Researcher: The target is ribosome-binding factor A from Pseudomonadota: MPREFSRALRVGEQIHRELAVLIRTELKDPGVGMITLGDVEVSRDLAYARVYFTVLGDDAARTASESALRRASGFLRRELGRRMRLRIVPELRFVYDDSQAHGDRLDALIAKALRQDRERHSED

The starting design is a 91-residue minibinder: SRSEERERLEERSRRLRAKLRYLFRKLARLFNLIQKYREELEAAEGDEEREEEIYEKIDKAQSERRQLRADRADYLERYVEAVERLRELER

Predicted complex (target, then binder):
């Protein structure tokens, strides 16, 4: 019997493939670092796609790449629709992926969370 | 005693930090594994039976990642709470 796959899973993997090509070939901003796409999680109703990414480089390259992706999200969405021949294309939401953090980066993330929690409690 | 509570919270904080490091490393390995599966999926284009096997592997890996992310969020909250209590004891 054929195995069932969710439509969101299949669409997400197709978006991952096409978007990786589009970012590499079409996004030419000088500040863009080496972007690696992680998961693409498409909502069940196909309304939006959460696109996880990492950037090889320092914090400046990360910030520049995140900004470039957000500015280009409308263009990337339209190009996905053309390449995938979709009438309704999910809205792209880019999220920096901290899954590969270790060593000093992990400690920095924990320290940031502690400062934010302390500031929130002080306001209360 | 205040000294005993501090030692207890310091030990708890160290345990939580070690668990968080483990979770971050495991999540990184899982994302690399999924990327490897995506490369295999692309190479298997046209082989429907092989593609279905690879989609199953990706689905399982993504489900595990969702659980690990939830665990990480929970442990991070516990860690922040422990450090906040330690700060209170320093006053």

How does it sit on the target?

Modeller: It forms two helices, with no reliable placement on the target. Every structure and outcome here is computed, and none is measured.

Researcher: Does the binder mutant E52Q with Q62M bind less or more avidly than the start?

Modeller: About equally, by prediction. Both substitutions lie in helix 2, and the pose remains uncertain. The start stays the running best.

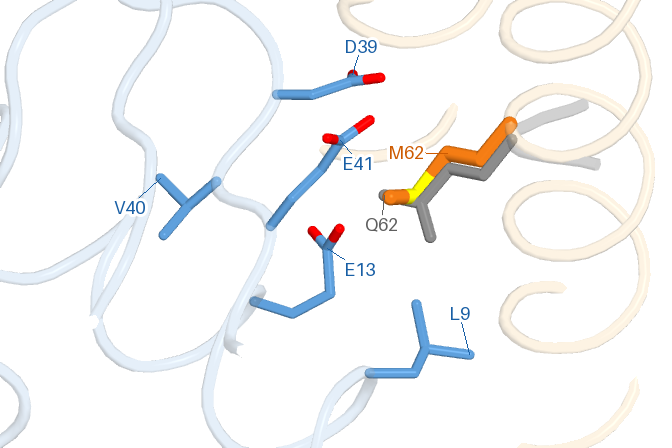
Q62M, with the old side chain gray, the new one orange, and target L9, E13, D39, V40 and E41 blue. Dashes in these pictures mark polar contacts in a single prediction; some don't hold up in repeat predictions, and the text doesn't count them.

Researcher: What do L20K and Y55H do to affinity?

Modeller: They reduce predicted affinity. They alter helices 1 and 2 respectively, but without a dependable pose, contacts cannot explain why.

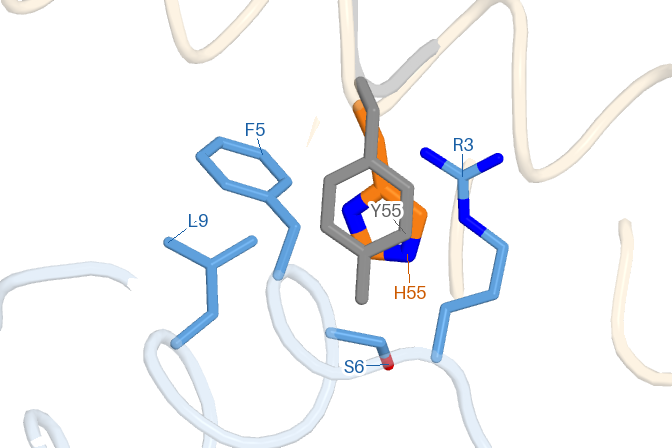
Y55H near target R3, F5, S6 and L9, with the old binder overlaid on the new pose.

Researcher: Should I prioritize L20I with A28Q?

Modeller: Yes, predicted binding rises sharply. A defined pose emerges, with helix 1 setting I20 against target L106 and Q28 against target Q100. Hydrophobic and polar matching may both help, though neither substitution is isolated. This becomes the running best.

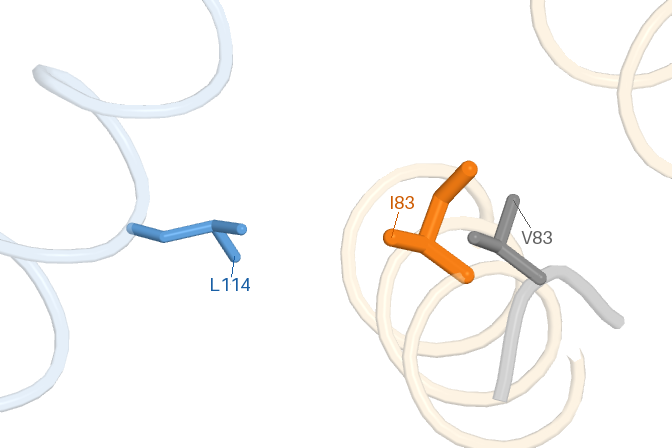
Wait: one mutant precedes that pair.

Researcher: Then should I prioritize E53Q with V83I, made from the start?

Modeller: No particular reason; predicted binding is about unchanged. These helix 2 substitutions leave the placement unresolved, so only L20I and A28Q carry forward.

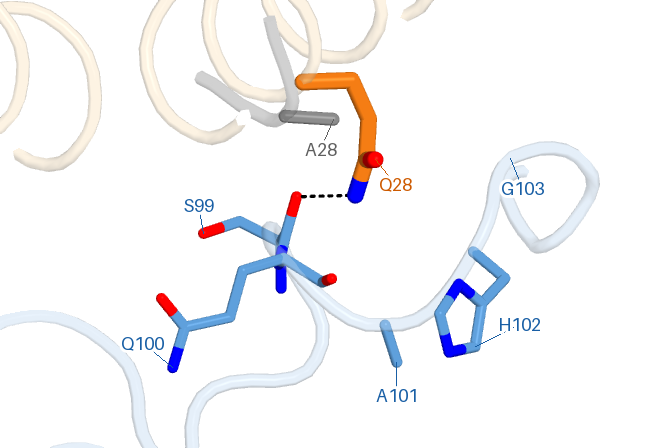
A28Q near target S99, Q100, A101, H102 and G103.

Researcher: Does F31Y with E42Q bind less or more avidly than the running best?

Modeller: Far less, in the prediction. In helix 1, F31 rests on target G38 and Q100, while tyrosine keeps only Q100. Position 42 also loosens from target R17, although binder R65 gains contact with target D39. The added hydroxyl may fit poorly, but either substitution could be responsible.

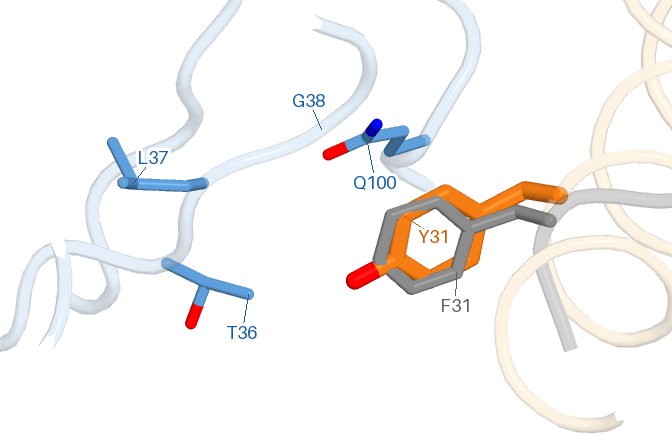
F31Y near target T36, L37, G38 and Q100.

Researcher: What do F31N and E42Y do to affinity?

Modeller: They greatly reduce modelled affinity. The pose that holds those same contacts becomes unreliable. Asparagine may lack the bulk to replace the ring, though E42Y could contribute.

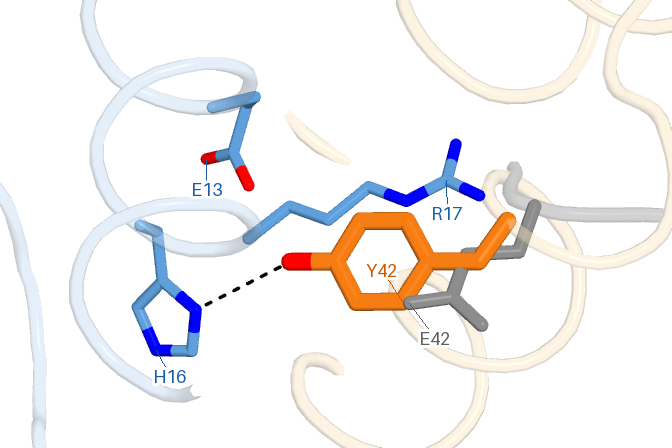
E42Y near target E13, H16 and R17.

Researcher: Should I prioritize L41H?

Modeller: No, predicted binding falls steeply and the placement becomes uncertain. L41, in helix 1, only grazes target E13, so its contacts do not explain the loss.

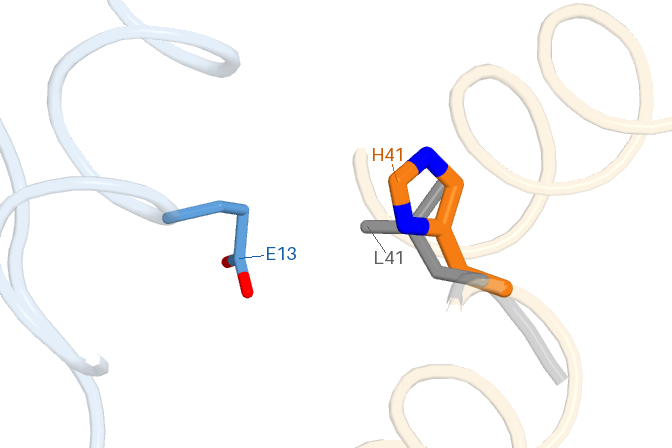
L41H near target E13.

Researcher: Is R38Y with L76I a weaker or stronger binder?

Modeller: Far weaker, as computed, with no settled pose. R38 in helix 1 forms a salt bridge with target E13 and hydrogen-bonds to target H16. L76 in helix 2 lies against target L109, I110 and A113. Losing the charge or reshaping that packing could each hurt.

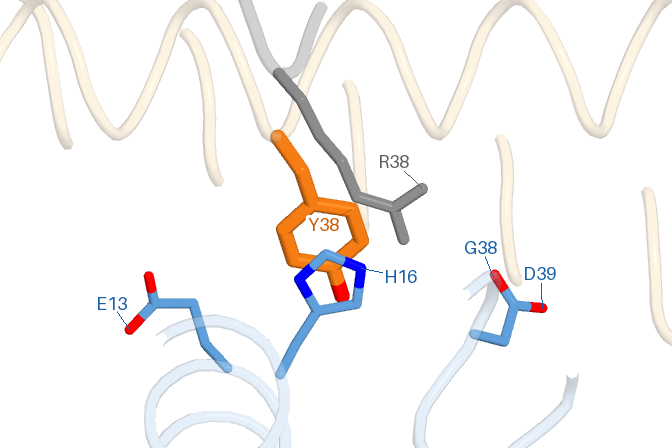
R38Y near target E13, H16, G38 and D39.

Researcher: What does R38V alone do?

Modeller: It sharply reduces predicted affinity and unsettles the pose. Valine, like tyrosine, cannot form the salt bridge with target E13, which suggests this position needs arginine's charge and reach.

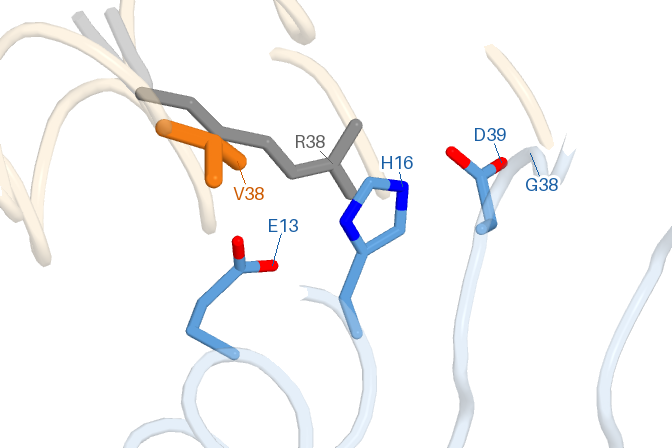
R38V overlaid on the earlier pose, near target E13, H16, G38 and D39.

Researcher: Should I prioritize E84M with R87K?

Modeller: No particular reason; expected binding is about unchanged. Late in helix 2, methionine removes a negative charge beside target D117 but only brushes it and target L114. Neither residue at 87 makes lasting contact.

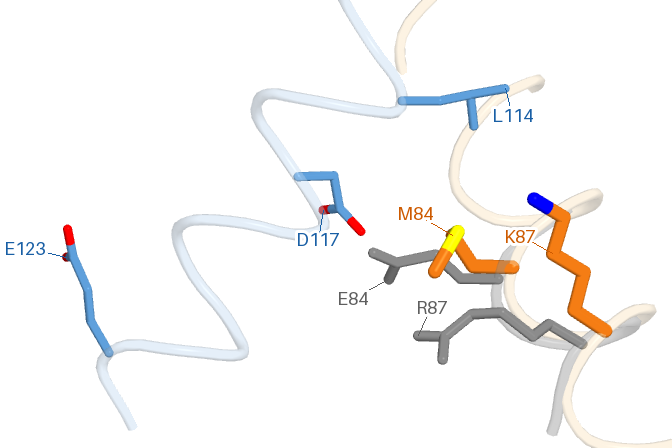
E84M and R87K near target L114, D117 and E123.

Researcher: Does the E84R mutant bind less or more avidly?

Modeller: More avidly, by prediction. Arginine turns the repulsion from target D117 into a salt bridge and leans on target H121, while binder R65 meets target D39. Given the methionine mutant, attraction seems to matter beyond simply removing repulsion. E84R joins the running best.

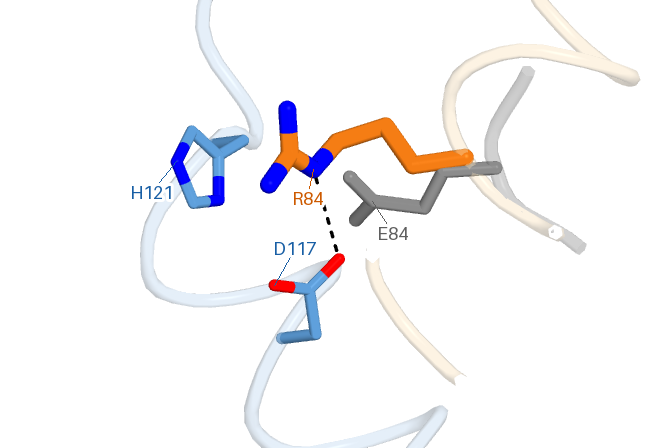
E84R near target D117 and H121.

Researcher: What do E52T and D59M do to affinity?

Modeller: They greatly reduce predicted affinity. In helix 2, position 52 trades a salt bridge with target R3 for a glancing contact with target R10, and 59 shifts from target L9 to F5. Binder R69 loses its bridges to target D39 and E41. These losses may outweigh new contacts from binder F24 and R38.

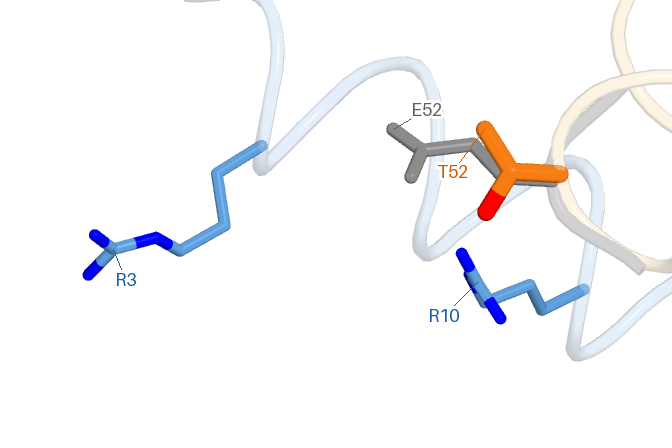
E52T near target R3 and R10.

Researcher: Should I prioritize R21A?

Modeller: No, modelled binding falls. In helix 1, arginine lies against target L106, which alanine scarcely reaches, and binder L27 loses its packing on target S99. Side-chain length probably matters, despite gains at binder F24 and R38.

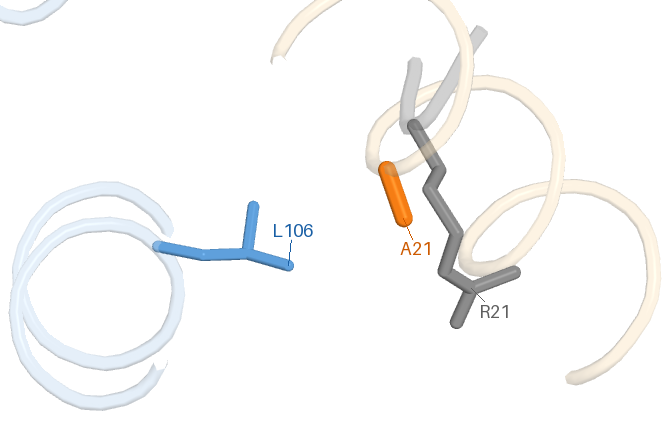
R21A near target L106.

Researcher: Does R17L with D59F bind less or more avidly?

Modeller: About equally, as predicted. Position 17 in helix 1 gives up a salt bridge with target D107 and most contact with target I110. F59 adds target F5 to its L9 contact, and binder F24 meets target L106, perhaps compensating. Neither substitution is kept.

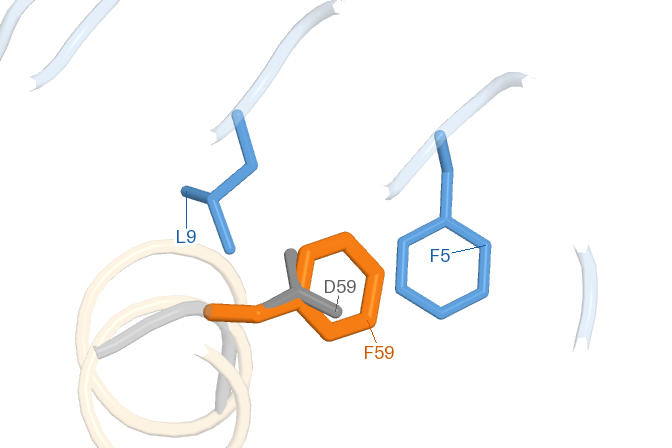
D59F near target F5 and L9.

Researcher: What do F31H and Y55Q do to affinity?

Modeller: They sharply reduce computed affinity, leaving no trustworthy pose. Y55 normally covers target L9, R10 and E13, and F31 covers target G38 and Q100. More polar replacements may weaken either patch.

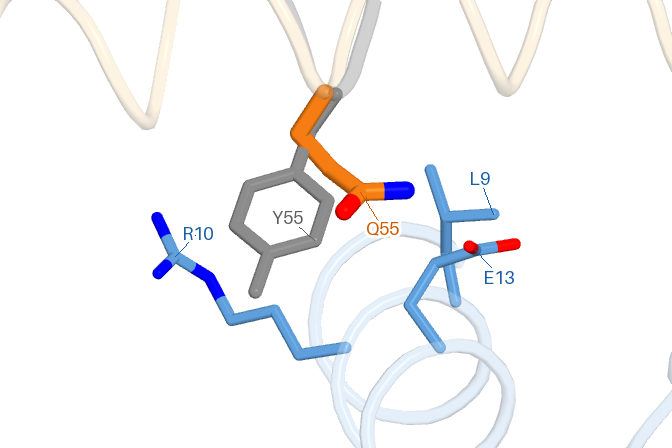
Y55Q overlaid on the earlier pose, near target L9, R10 and E13.

Researcher: Should I prioritize L27A with R72Y?

Modeller: Yes, predicted binding rises, and both join the running best. Position 27 in helix 1 eases off target S99. Position 72 in helix 2 exchanges packing on target S99 and L109 for light contact with target D98, L106 and L109. Binder F24 and R84 gain packing while binder L76 loses some, so the contacts offer no clear explanation.

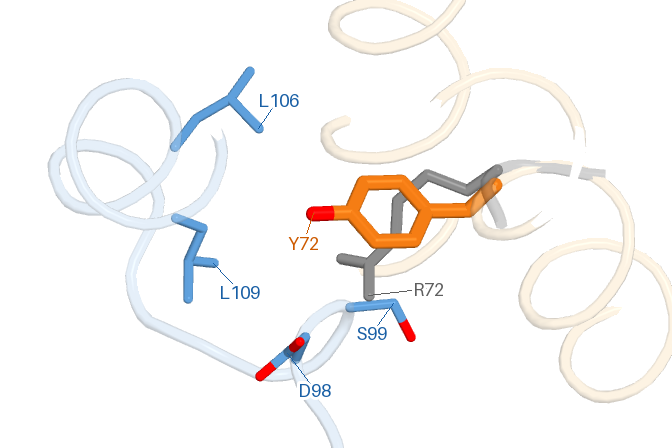
R72Y near target D98, S99, L106 and L109.

Researcher: Does the F24N mutant bind less or more avidly?

Modeller: More avidly, in the prediction, and it becomes the running best. In helix 1, phenylalanine spreads over target S99, A101, H102, G103, L106 and L109. Asparagine keeps target L106 and hydrogen-bonds to the backbone of target S99 and A101. Binder A27 and R65 also engage target Q100, though some contacts elsewhere lapse. A small amide probably suits this loop's backbone better than a ring.

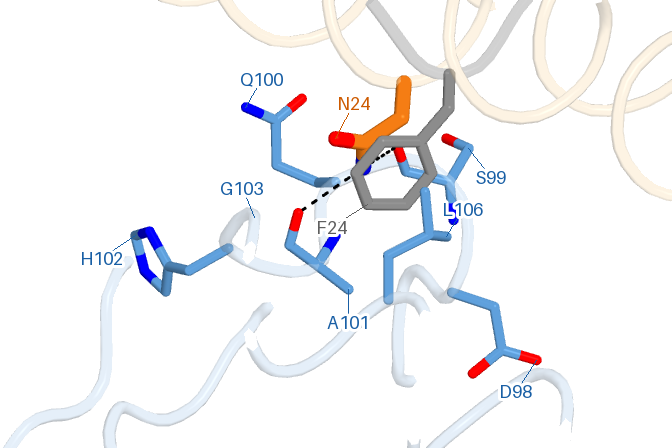
F24N near target D98 through G103, and L106.

Researcher: What does R69E do to affinity?

Modeller: It greatly reduces predicted affinity. R69 in helix 2 forms salt bridges with target D39, E41 and D97. Glutamate loses them and probably repels target D97, and new bridges from binder R38 and E45 do not make up for it.

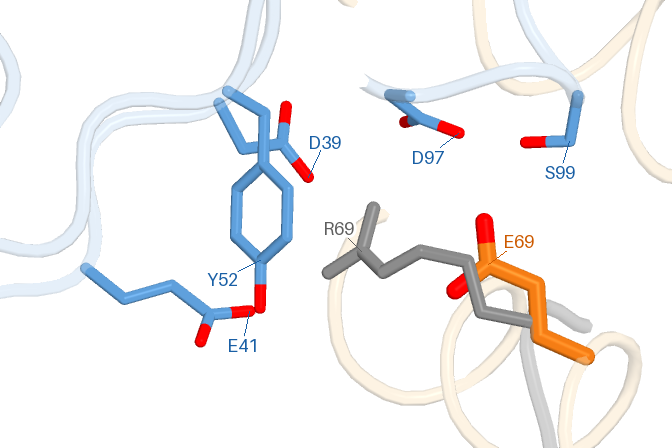
R69E near target D39, E41, Y52, D97 and S99.

Researcher: Which design is best overall?

Modeller: The one carrying L20I, F24N, L27A, A28Q, R72Y and E84R, with a confidently modelled interface and far better predicted binding than the start: SRSEERERLEERSRRLRAKIRYLNRKAQRLFNLIQKYREELEAAEGDEEREEEIYEKIDKAQSERRQLRADYADYLERYVEAVRRLRELER

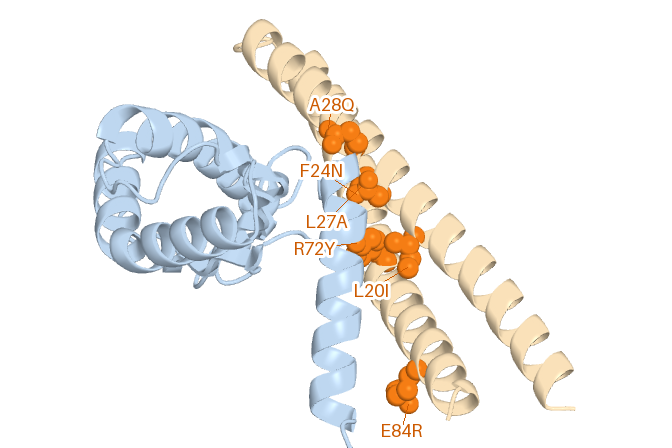
The final complex, with the target pale blue, the binder pale orange and the substituted side chains as orange spheres.

Researcher: What does this target want from a binder?

Modeller: The predictions favor arginines facing its acidic residues: binder R38 at target E13, R69 at the target's D39, E41 and D97 cluster, and R84 at target D117. They also favor a long side chain at binder 21 against target L106, and a small hydrogen-bonding one at 24 for the target loop's backbone. Single substitutions support each of these.

Paired substitutions suggest, less firmly, keeping binder F31 and Y55 for aromatic packing, along with I20 and Q28, and A27 and Y72. The predictions disfavor an acid at binder 69, an uncharged residue at 38, alanine at 21 and histidine at 41.